Interviewer: The target is a DUF971 domain-containing protein: MKITRFTLAADTATLTLDFIEQKDQEQQYQLSFEYLRVFSPVKSAPAKGKQAQGANPSQVSGWEIPLIAHKKQVLLKKIEAAGKHGYRFIFDDQHQAIYSEAYLLGLCRQQQVLWPEYLNAMKNNKLTREANISITQL

The starting nanobody is: EVQLVESGGGLVQPGGSLTLSCAASGSNFDLYAMYWYRQAPGKKRELVAGIVLIDFAPYMDSVKGRFTISRDNAKNSVYLQMNSLRAEDTAVYYCAAKKYFRRDKIYWGQGTLVTVSS

A model of the two together, with the target as the first chain:
Amino acid sequence: MKITRFTLAADTATLTLDFIEQKDQEQQYQLSFEYLRVFSPVKSAPAKGKQAQGANPSQVSGWEIPLIAHKKQVLLKKIEAAGKHGYRFIFDDQHQAIYSEAYLLGLCRQQQVLWPEYLNAMKNNKLTREANISITQL
Amino acid sequence: EVQLVESGGGLVQPGGSLTLSCAASGSNFDLYAMYWYRQAPGKKRELVAGIVLIDFAPYMDSVKGRFTISRDNAKNSVYLQMNSLRAEDTAVYYCAAKKYFRRDKIYWGQGTLVTVSS
């Protein structure tokens, strides 16, 4: 399976991904920019030095995603090729990360599970998706 | 909530192989990242391998190429295939389950003993 197209829609804050499967069968997925941002890949380095010597059983190396708030209005500005099978995503909060083709497919296939889990985690921790704004008295 | 039961440990000679299994009970197994940890006598528990997304299966350096983690969501099970076993692989092996965020609770099995000895 291979990504053939990215389509950014700033008005809906969504990325459309087109894939081609084994039988030349096309599949299309749509991901929100917020979903992409809050599930941004973290470095999954082996536990060298620090973690191998003092690993906390409640922590798992490289796969624990921080719970990030205030990203409802984030925009994906740019996608750049970044080496073999990887893409650099650049967001308007100056965050950038490299998403592999396989990671993007995982996000596409699991969004119906992962997105509700993010919303539940936000609710349970009394966090908001709303952007931080200054309120000017009118 | 999830409950985890490991099996498949035992005595094996150096260079031998074992397959560890972890059966999960409870709802929503496919929501969990799954891990194998091990704890040797007198040592701290350490991460051996994990499986988070369909294509992410990182390993500790000393087991790369020898151990393989896999999962079967239809059977609510996770496996650790251990090949080319060495004496230093002797430990109690634990299955663990965690959702995705750092604040999420981690669930542990009871452990299964692997002894690599002549």
């Amino acid at each position: 399976m291979k990504i053939t197209r990215f389509t950014l829609a700033a008005d809906t804050a969504t990325l459309t991904l087109d894939f081609i499967e084994q039988k030349d069968q096309e599949q299309q997925y749509q991901l929100s920019f917020e979903y992409l941002r809050v599930f941004s890949p973290v470095k999954s380095a082996p536990a060298k030095g620090k973690q191998a010597q003092g690993a906390n059983p409640s922590q798992v190396s490289g796969w624990e995603i921080p719970l990030i708030a205030h990203k409802k209005q984030v925009l994906l500005k740019k996608i750049e090729a970044a080496g073999k099978h990887g893409y650099r995503f650049i967001f308007d909060d100056q965050h950038q990360a490299i998403y592999s083709e396989a990671y993007l497919l995982g996000l596409c296939r699991q969004q119906q599970v992962l997105w509700p889990e993010y919303l539940n985690a936000m609710k349970n921790n009394k966090l908001t998706r709303e952007a931080n704004i200054s309120i000017t008295q009118l | 909530e999830v409950q985890l039961v490991e099996s498949g440990g035992g005595l094996v000679q150096p260079g031998g192989s074992l397959t560890l299994s972890c059966a999960a009970s409870g709802s929503n197994f496919d929501l969990y990242a799954m891990y194998w940890y091990r704890q040797a006598p007198g040592k701290k528990r350490e991460l051996v391998a994990g499986i988070v997304l369909i294509d992410f299966a990182p390993y500790m350096d000393s087991v790369k190429g020898r151990f393989t983690i896999s999962r079967d969501n239809a059977k609510n099970s996770v496996y650790l295939q251990m090949n080319s076993l060495r004496a230093e692989d002797t430990a109690v092996y634990y299955c663990a389950a965690k959702k995705y965020f750092r604040r999420d609770k981690i669930y542990w099995g009871q452990g299964t003993l692997v002894t690599v000895s002549s």

Designer: All structures and binding outcomes here are computed, not measured.

Interviewer: If the binder mutations P58->Q and R103->K were made, would binding suffer?

Designer: No, predicted binding improves greatly. In CDR2, Q58 keeps proline's contact with target W63 and adds target K43, while CDR3's K103 loses arginine's contact with target L67. The pose shifts, and CDR3 trades backbone hydrogen bonds with target I65 for a salt bridge from its K98 to target E64. Neither mutation can be credited alone. This design becomes the parent sequence, the best so far, on which further mutations are made.

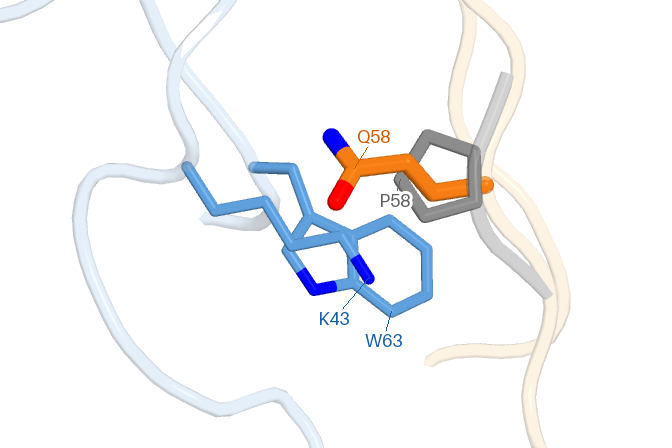
P58->Q by target K43 and W63, with the old binder overlaid on the new pose (old side chain gray, new orange, target blue). The close-ups each come from a single predicted structure, whose polar contacts are dashed; the text counts only contacts that most of the models share.

Interviewer: Assess whether Q58->N damages binding.

Designer: It doesn't; predicted binding improves. The shorter amide still meets target K43 and W63, perhaps fitting more neatly, and binder Y35 moves from target G62 to V60. N58 joins the parent sequence.

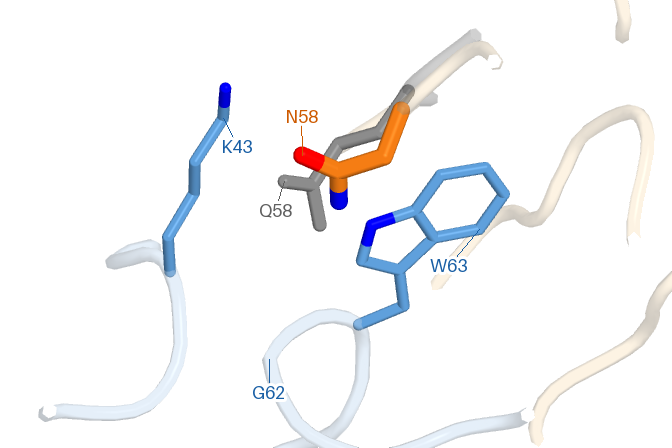
Q58->N by target K43, G62 and W63.

Interviewer: My colleague thinks the design with Y100->F and K103->I binds more poorly. Is that true?

Designer: Yes, the prediction agrees. In CDR3, F100 keeps target L114 but loses I65, and binder position 103 has no steady partner either way. Losing the hydroxyl or the charge could be responsible.

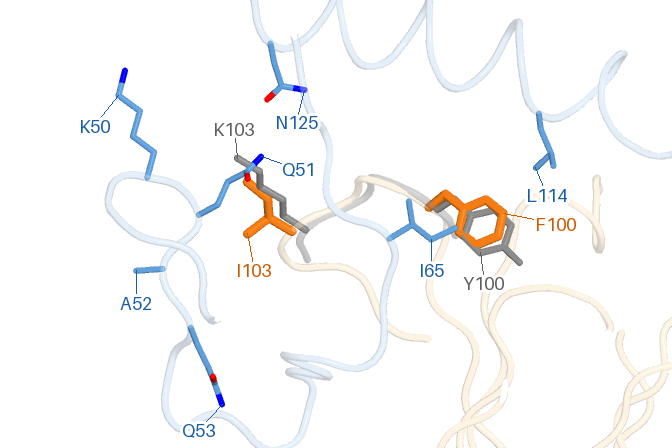
Y100->F and K103->I, with target residues including I65 and L114.

Interviewer: Would L53->V with F101->Y hurt how the binder sticks?

Designer: Yes, it's predicted to hurt badly, leaving no reliable pose. In the parent sequence, CDR2's L53 rests against target I65, Y103, L107 and L114, and CDR3's F101 sits among target residues including F39, L67 and Y118. This largely hydrophobic surface may tolerate a shorter side chain or an added hydroxyl poorly.

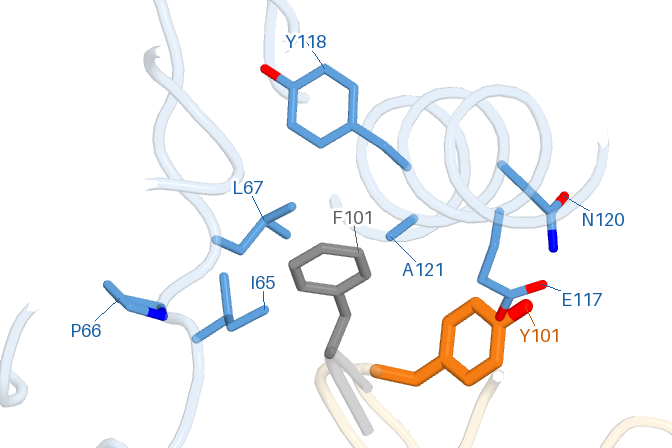
F101->Y overlaid on the earlier pose, by target I65, L67, Y118 and A121.

Interviewer: Relative to the parent sequence, is D55->H with K99->Y tighter or looser?

Designer: Far looser, by prediction, and its placement is uncertain. CDR2's D55 normally hydrogen-bonds to target S100, while CDR3's K99 only grazes target E117. Histidine may disrupt that bond, though both mutations replace a charge with a ring.

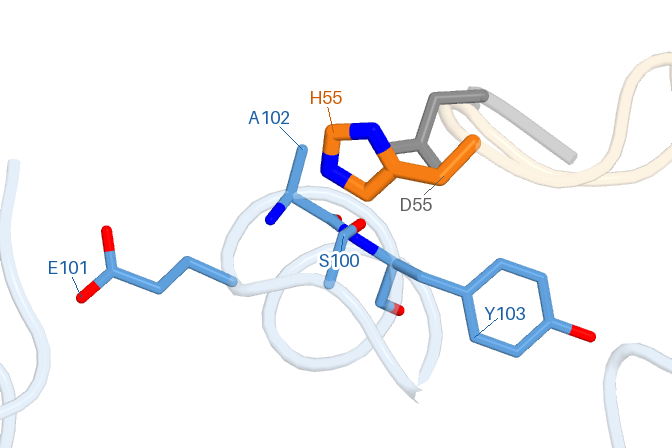
D55->H overlaid on the earlier pose, by target S100 and Y103.

Interviewer: If D55->M and F56->Y were made, would binding suffer?

Designer: Yes, predicted binding suffers greatly. Methionine gives up the hydrogen bond to target S100 and lies against A102 instead. Next door in CDR2, Y56 bonds to the backbone of target V42 but loses phenylalanine's contacts with target P41 and K43. The new bond apparently cannot offset the losses.

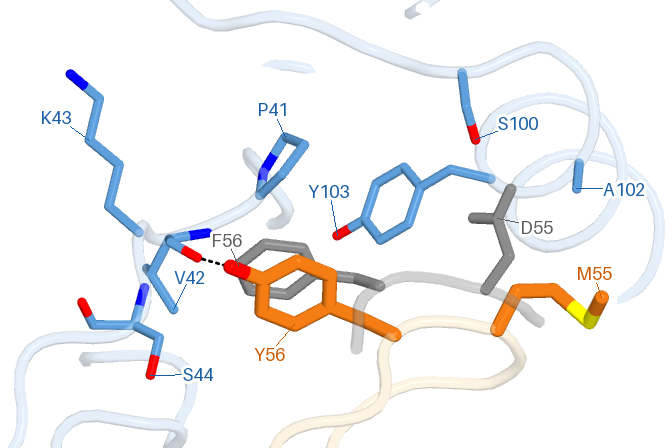
D55->M and F56->Y by target V42, S100, A102 and Y103.

Interviewer: Assess whether Y35->R damages binding.

Designer: It does; predicted binding falls sharply, with no dependable pose. CDR1's Y35 lies against target V60 and W63 and hydrogen-bonds to the latter's backbone. A flexible, charged arginine probably cannot reproduce that pairing of ring and hydroxyl.

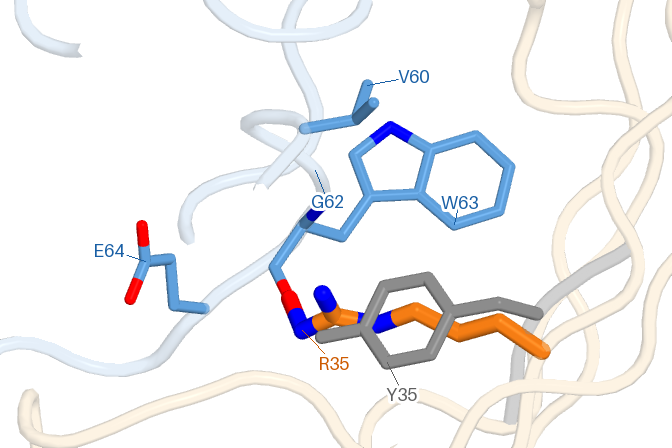
Y35->R by target V60, W63 and E64.

Interviewer: Does V52->T with D55->N bind more poorly, as my colleague suspects?

Designer: Yes, far more poorly in the prediction, and no clear pose emerges. Both CDR2 mutations roughly preserve shape, which suggests chemistry matters. Threonine puts a hydroxyl where valine touches target I65, and asparagine removes the charge from target S100's hydrogen-bond partner.

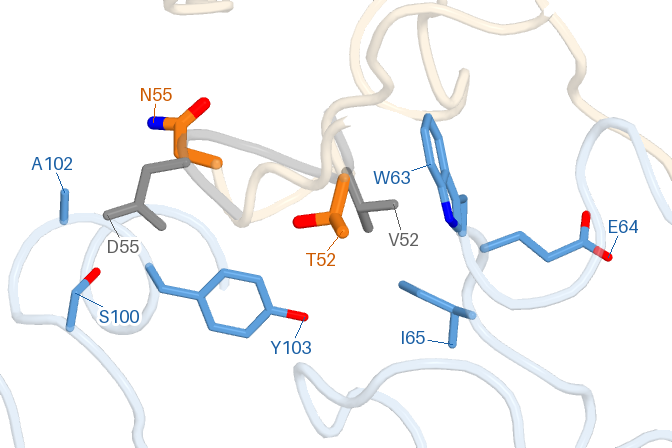
V52->T and D55->N overlaid on the earlier pose, by target I65 and S100.

Interviewer: Would Y35->L with F56->D hurt?

Designer: Yes, it's predicted to hurt severely. Leucine only brushes target V60 and cannot make tyrosine's bond to target W63. Aspartate keeps target Y103 but loses P41, V42 and K43. Binder D55 also loses its bond to target S100, possibly because the adjacent negative charges repel.

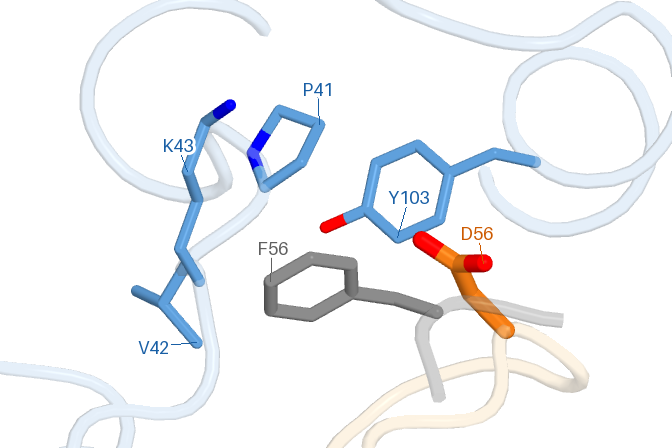
F56->D by target P41, V42, K43 and Y103.

Interviewer: Is the K99->R design tighter or looser than the parent sequence?

Designer: Neither; predicted affinity is about the same. Arginine forms a salt bridge with target E117, which lysine scarcely reaches, but the cost of shedding water may cancel the gain. The parent sequence keeps K99.

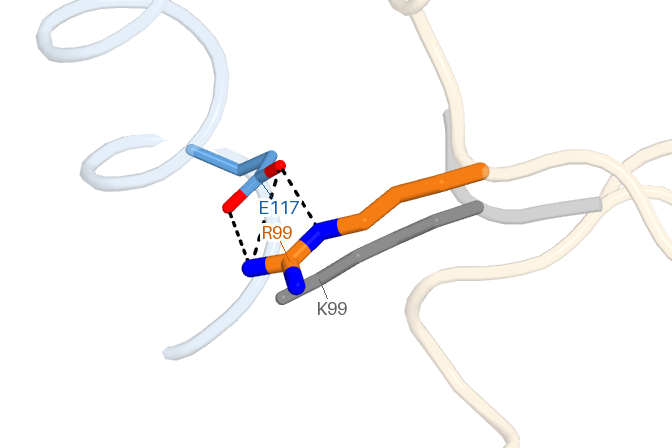
K99->R by target E117.

Interviewer: If F56->N and Y100->V were made, would binding suffer?

Designer: No, predicted binding improves. N56 loses target K43 but keeps P41, V42 and Y103, and its amide hydrogen-bonds to V42's backbone. V100 gives up target I65 and L114 and just grazes E117, while binder L31 picks up target L114 and binder V52 gains target W63. The effects can't be separated, and both mutations enter the parent sequence.

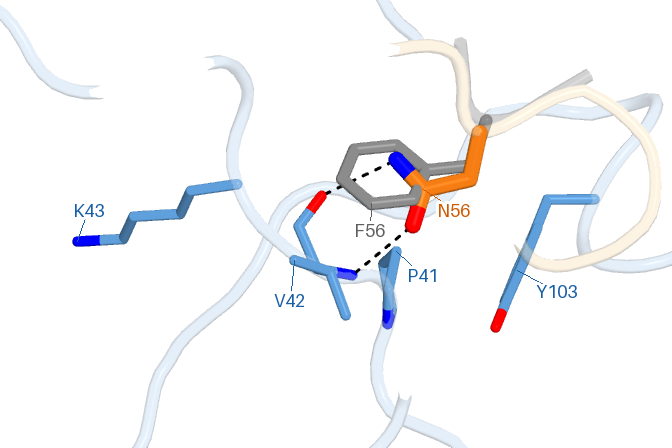
F56->N by target P41, V42, K43 and Y103.

Interviewer: Assess whether N56->Y with K99->R damages binding.

Designer: It does; predicted binding suffers. Tyrosine keeps asparagine's contacts and adds a bond to target K43's backbone, while lysine and arginine both bridge to target E117 here. Binder V52 loses target W63, but otherwise the contacts don't explain the decline.

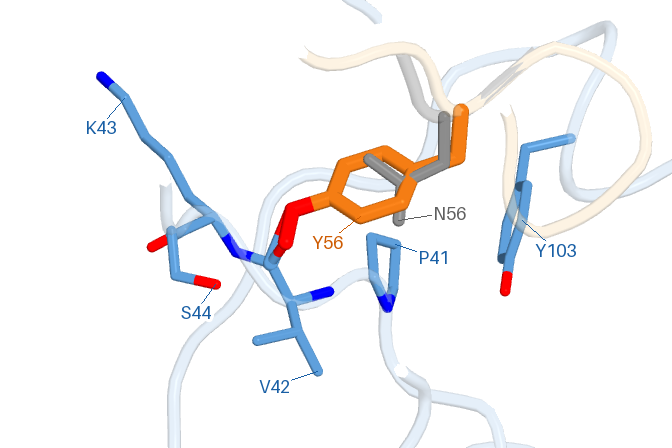
N56->Y by target P41, V42, K43 and Y103.

Interviewer: My colleague expects D55->I to bind more poorly. What's your opinion?

Designer: I agree; the predicted loss is large. Isoleucine touches target A102 and Y103 but cannot hydrogen-bond to S100, and contacts elsewhere slip, including binder L53's with target F39. As a lone mutation, it gives the clearest evidence that the aspartate matters.

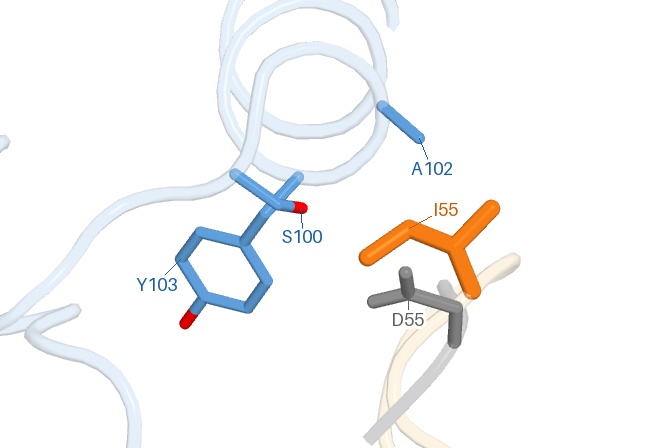
D55->I by target S100, A102 and Y103.

Interviewer: Would L31->A with I54->V hurt?

Designer: Yes, it's predicted to hurt. In CDR1, alanine keeps target E117 but loses V113 and L114. In CDR2, isoleucine fits against target Y103, G106 and L107, whereas valine merely skims that helix. Both mutations trim hydrophobic contact, the likely cause.

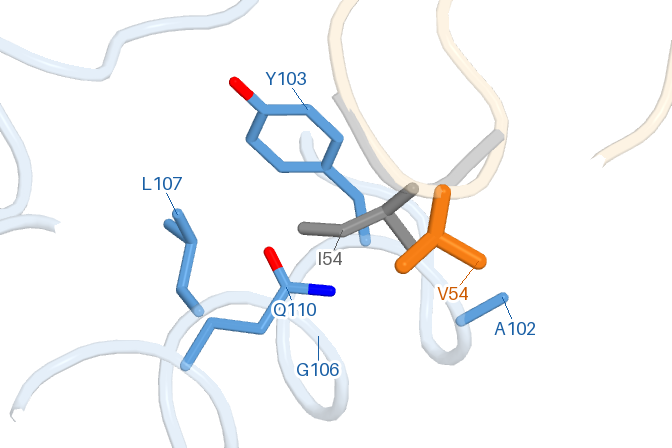
I54->V by target Y103, G106, L107 and Q110.

Interviewer: Is V100->I tighter or looser than the parent sequence?

Designer: Neither; modelled affinity is comparable. The extra carbon brings fuller contact with target E117, but a hydrocarbon probably gains little against a charged residue. V100 stays.

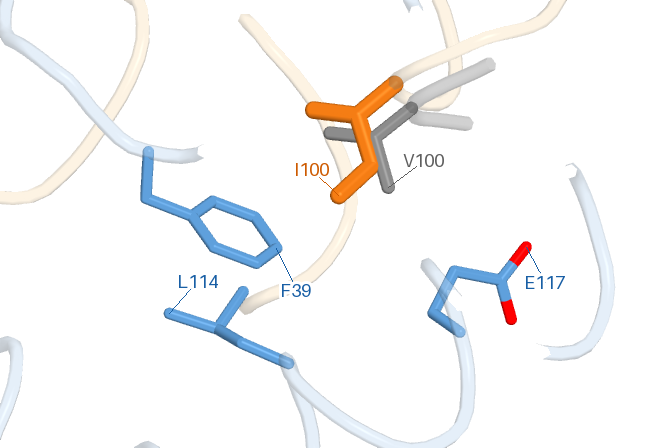
V100->I by target F39, L114 and E117.

Interviewer: If I54->V and Y59->P were made, would binding suffer?

Designer: Yes, predicted binding drops steeply, with no trustworthy pose. Valine again shortens a side chain facing the target helix. Binder Y59 hardly meets target W63, but proline could distort the CDR2 backbone, which may explain a larger loss than in the other I54->V design.

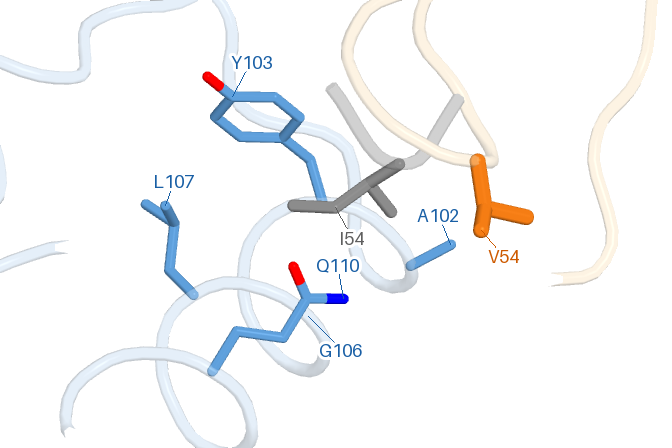
I54->V overlaid on the earlier pose, by target Y103, G106 and L107.

Interviewer: Assess whether V52->I with N56->M damages binding.

Designer: It does; predicted binding suffers greatly. Isoleucine meets target W63, E64 and I65 as valine does, and methionine keeps asparagine's neighbours but loses the bond to target V42's backbone. Crowding at binder position 52 or the missing bond could contribute.

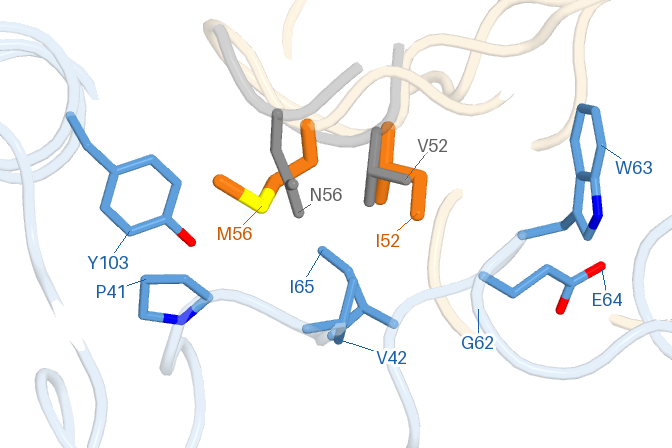
V52->I and N56->M by target V42, W63, I65 and Y103.

Interviewer: Which design ranks best overall?

Designer: The one carrying F56->N, P58->N, Y100->V and R103->K, predicted to bind far better than the start: EVQLVESGGGLVQPGGSLTLSCAASGSNFDLYAMYWYRQAPGKKRELVAGIVLIDNANYMDSVKGRFTISRDNAKNSVYLQMNSLRAEDTAVYYCAAKKVFRKDKIYWGQGTLVTVSS

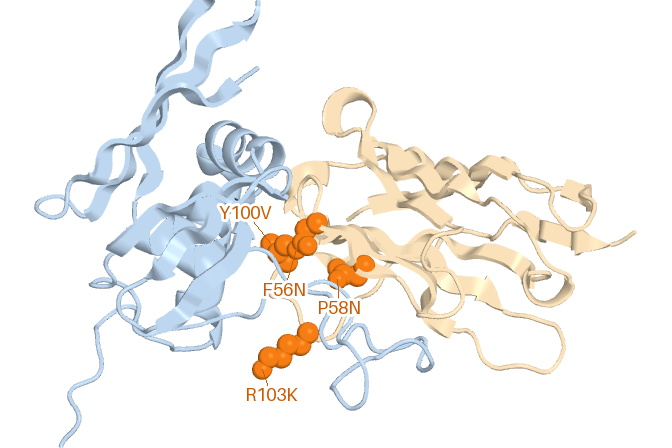
The final complex, with the target pale blue, the binder pale orange and the mutated side chains as orange spheres.

Interviewer: What does this target want from a binder?

Designer: The predictions favor full-sized hydrophobic side chains at binder L31, L53, I54 and F101, covering the target's helices and nearby I65 and L67, with a compact valine at 52. Around them, they favor specific polar partners: binder Y35 for target W63's backbone, binder D55 for target S100, and a short amide at binder 58 beside target W63. Single mutations support those three choices, whereas the hydrophobic positions, and binder N56 against target V42's backbone, are supported only by paired mutations.

Binder K98 and K99 form salt bridges with target E64 and E117. Arginine scores similarly at 99, as isoleucine does in place of valine at 100. The predictions disfavor replacing binder Y35 or D55, shrinking the main hydrophobic side chains or making them polar, and possibly proline at 59. An extra hydrogen bond or salt bridge does not by itself promise better predicted binding.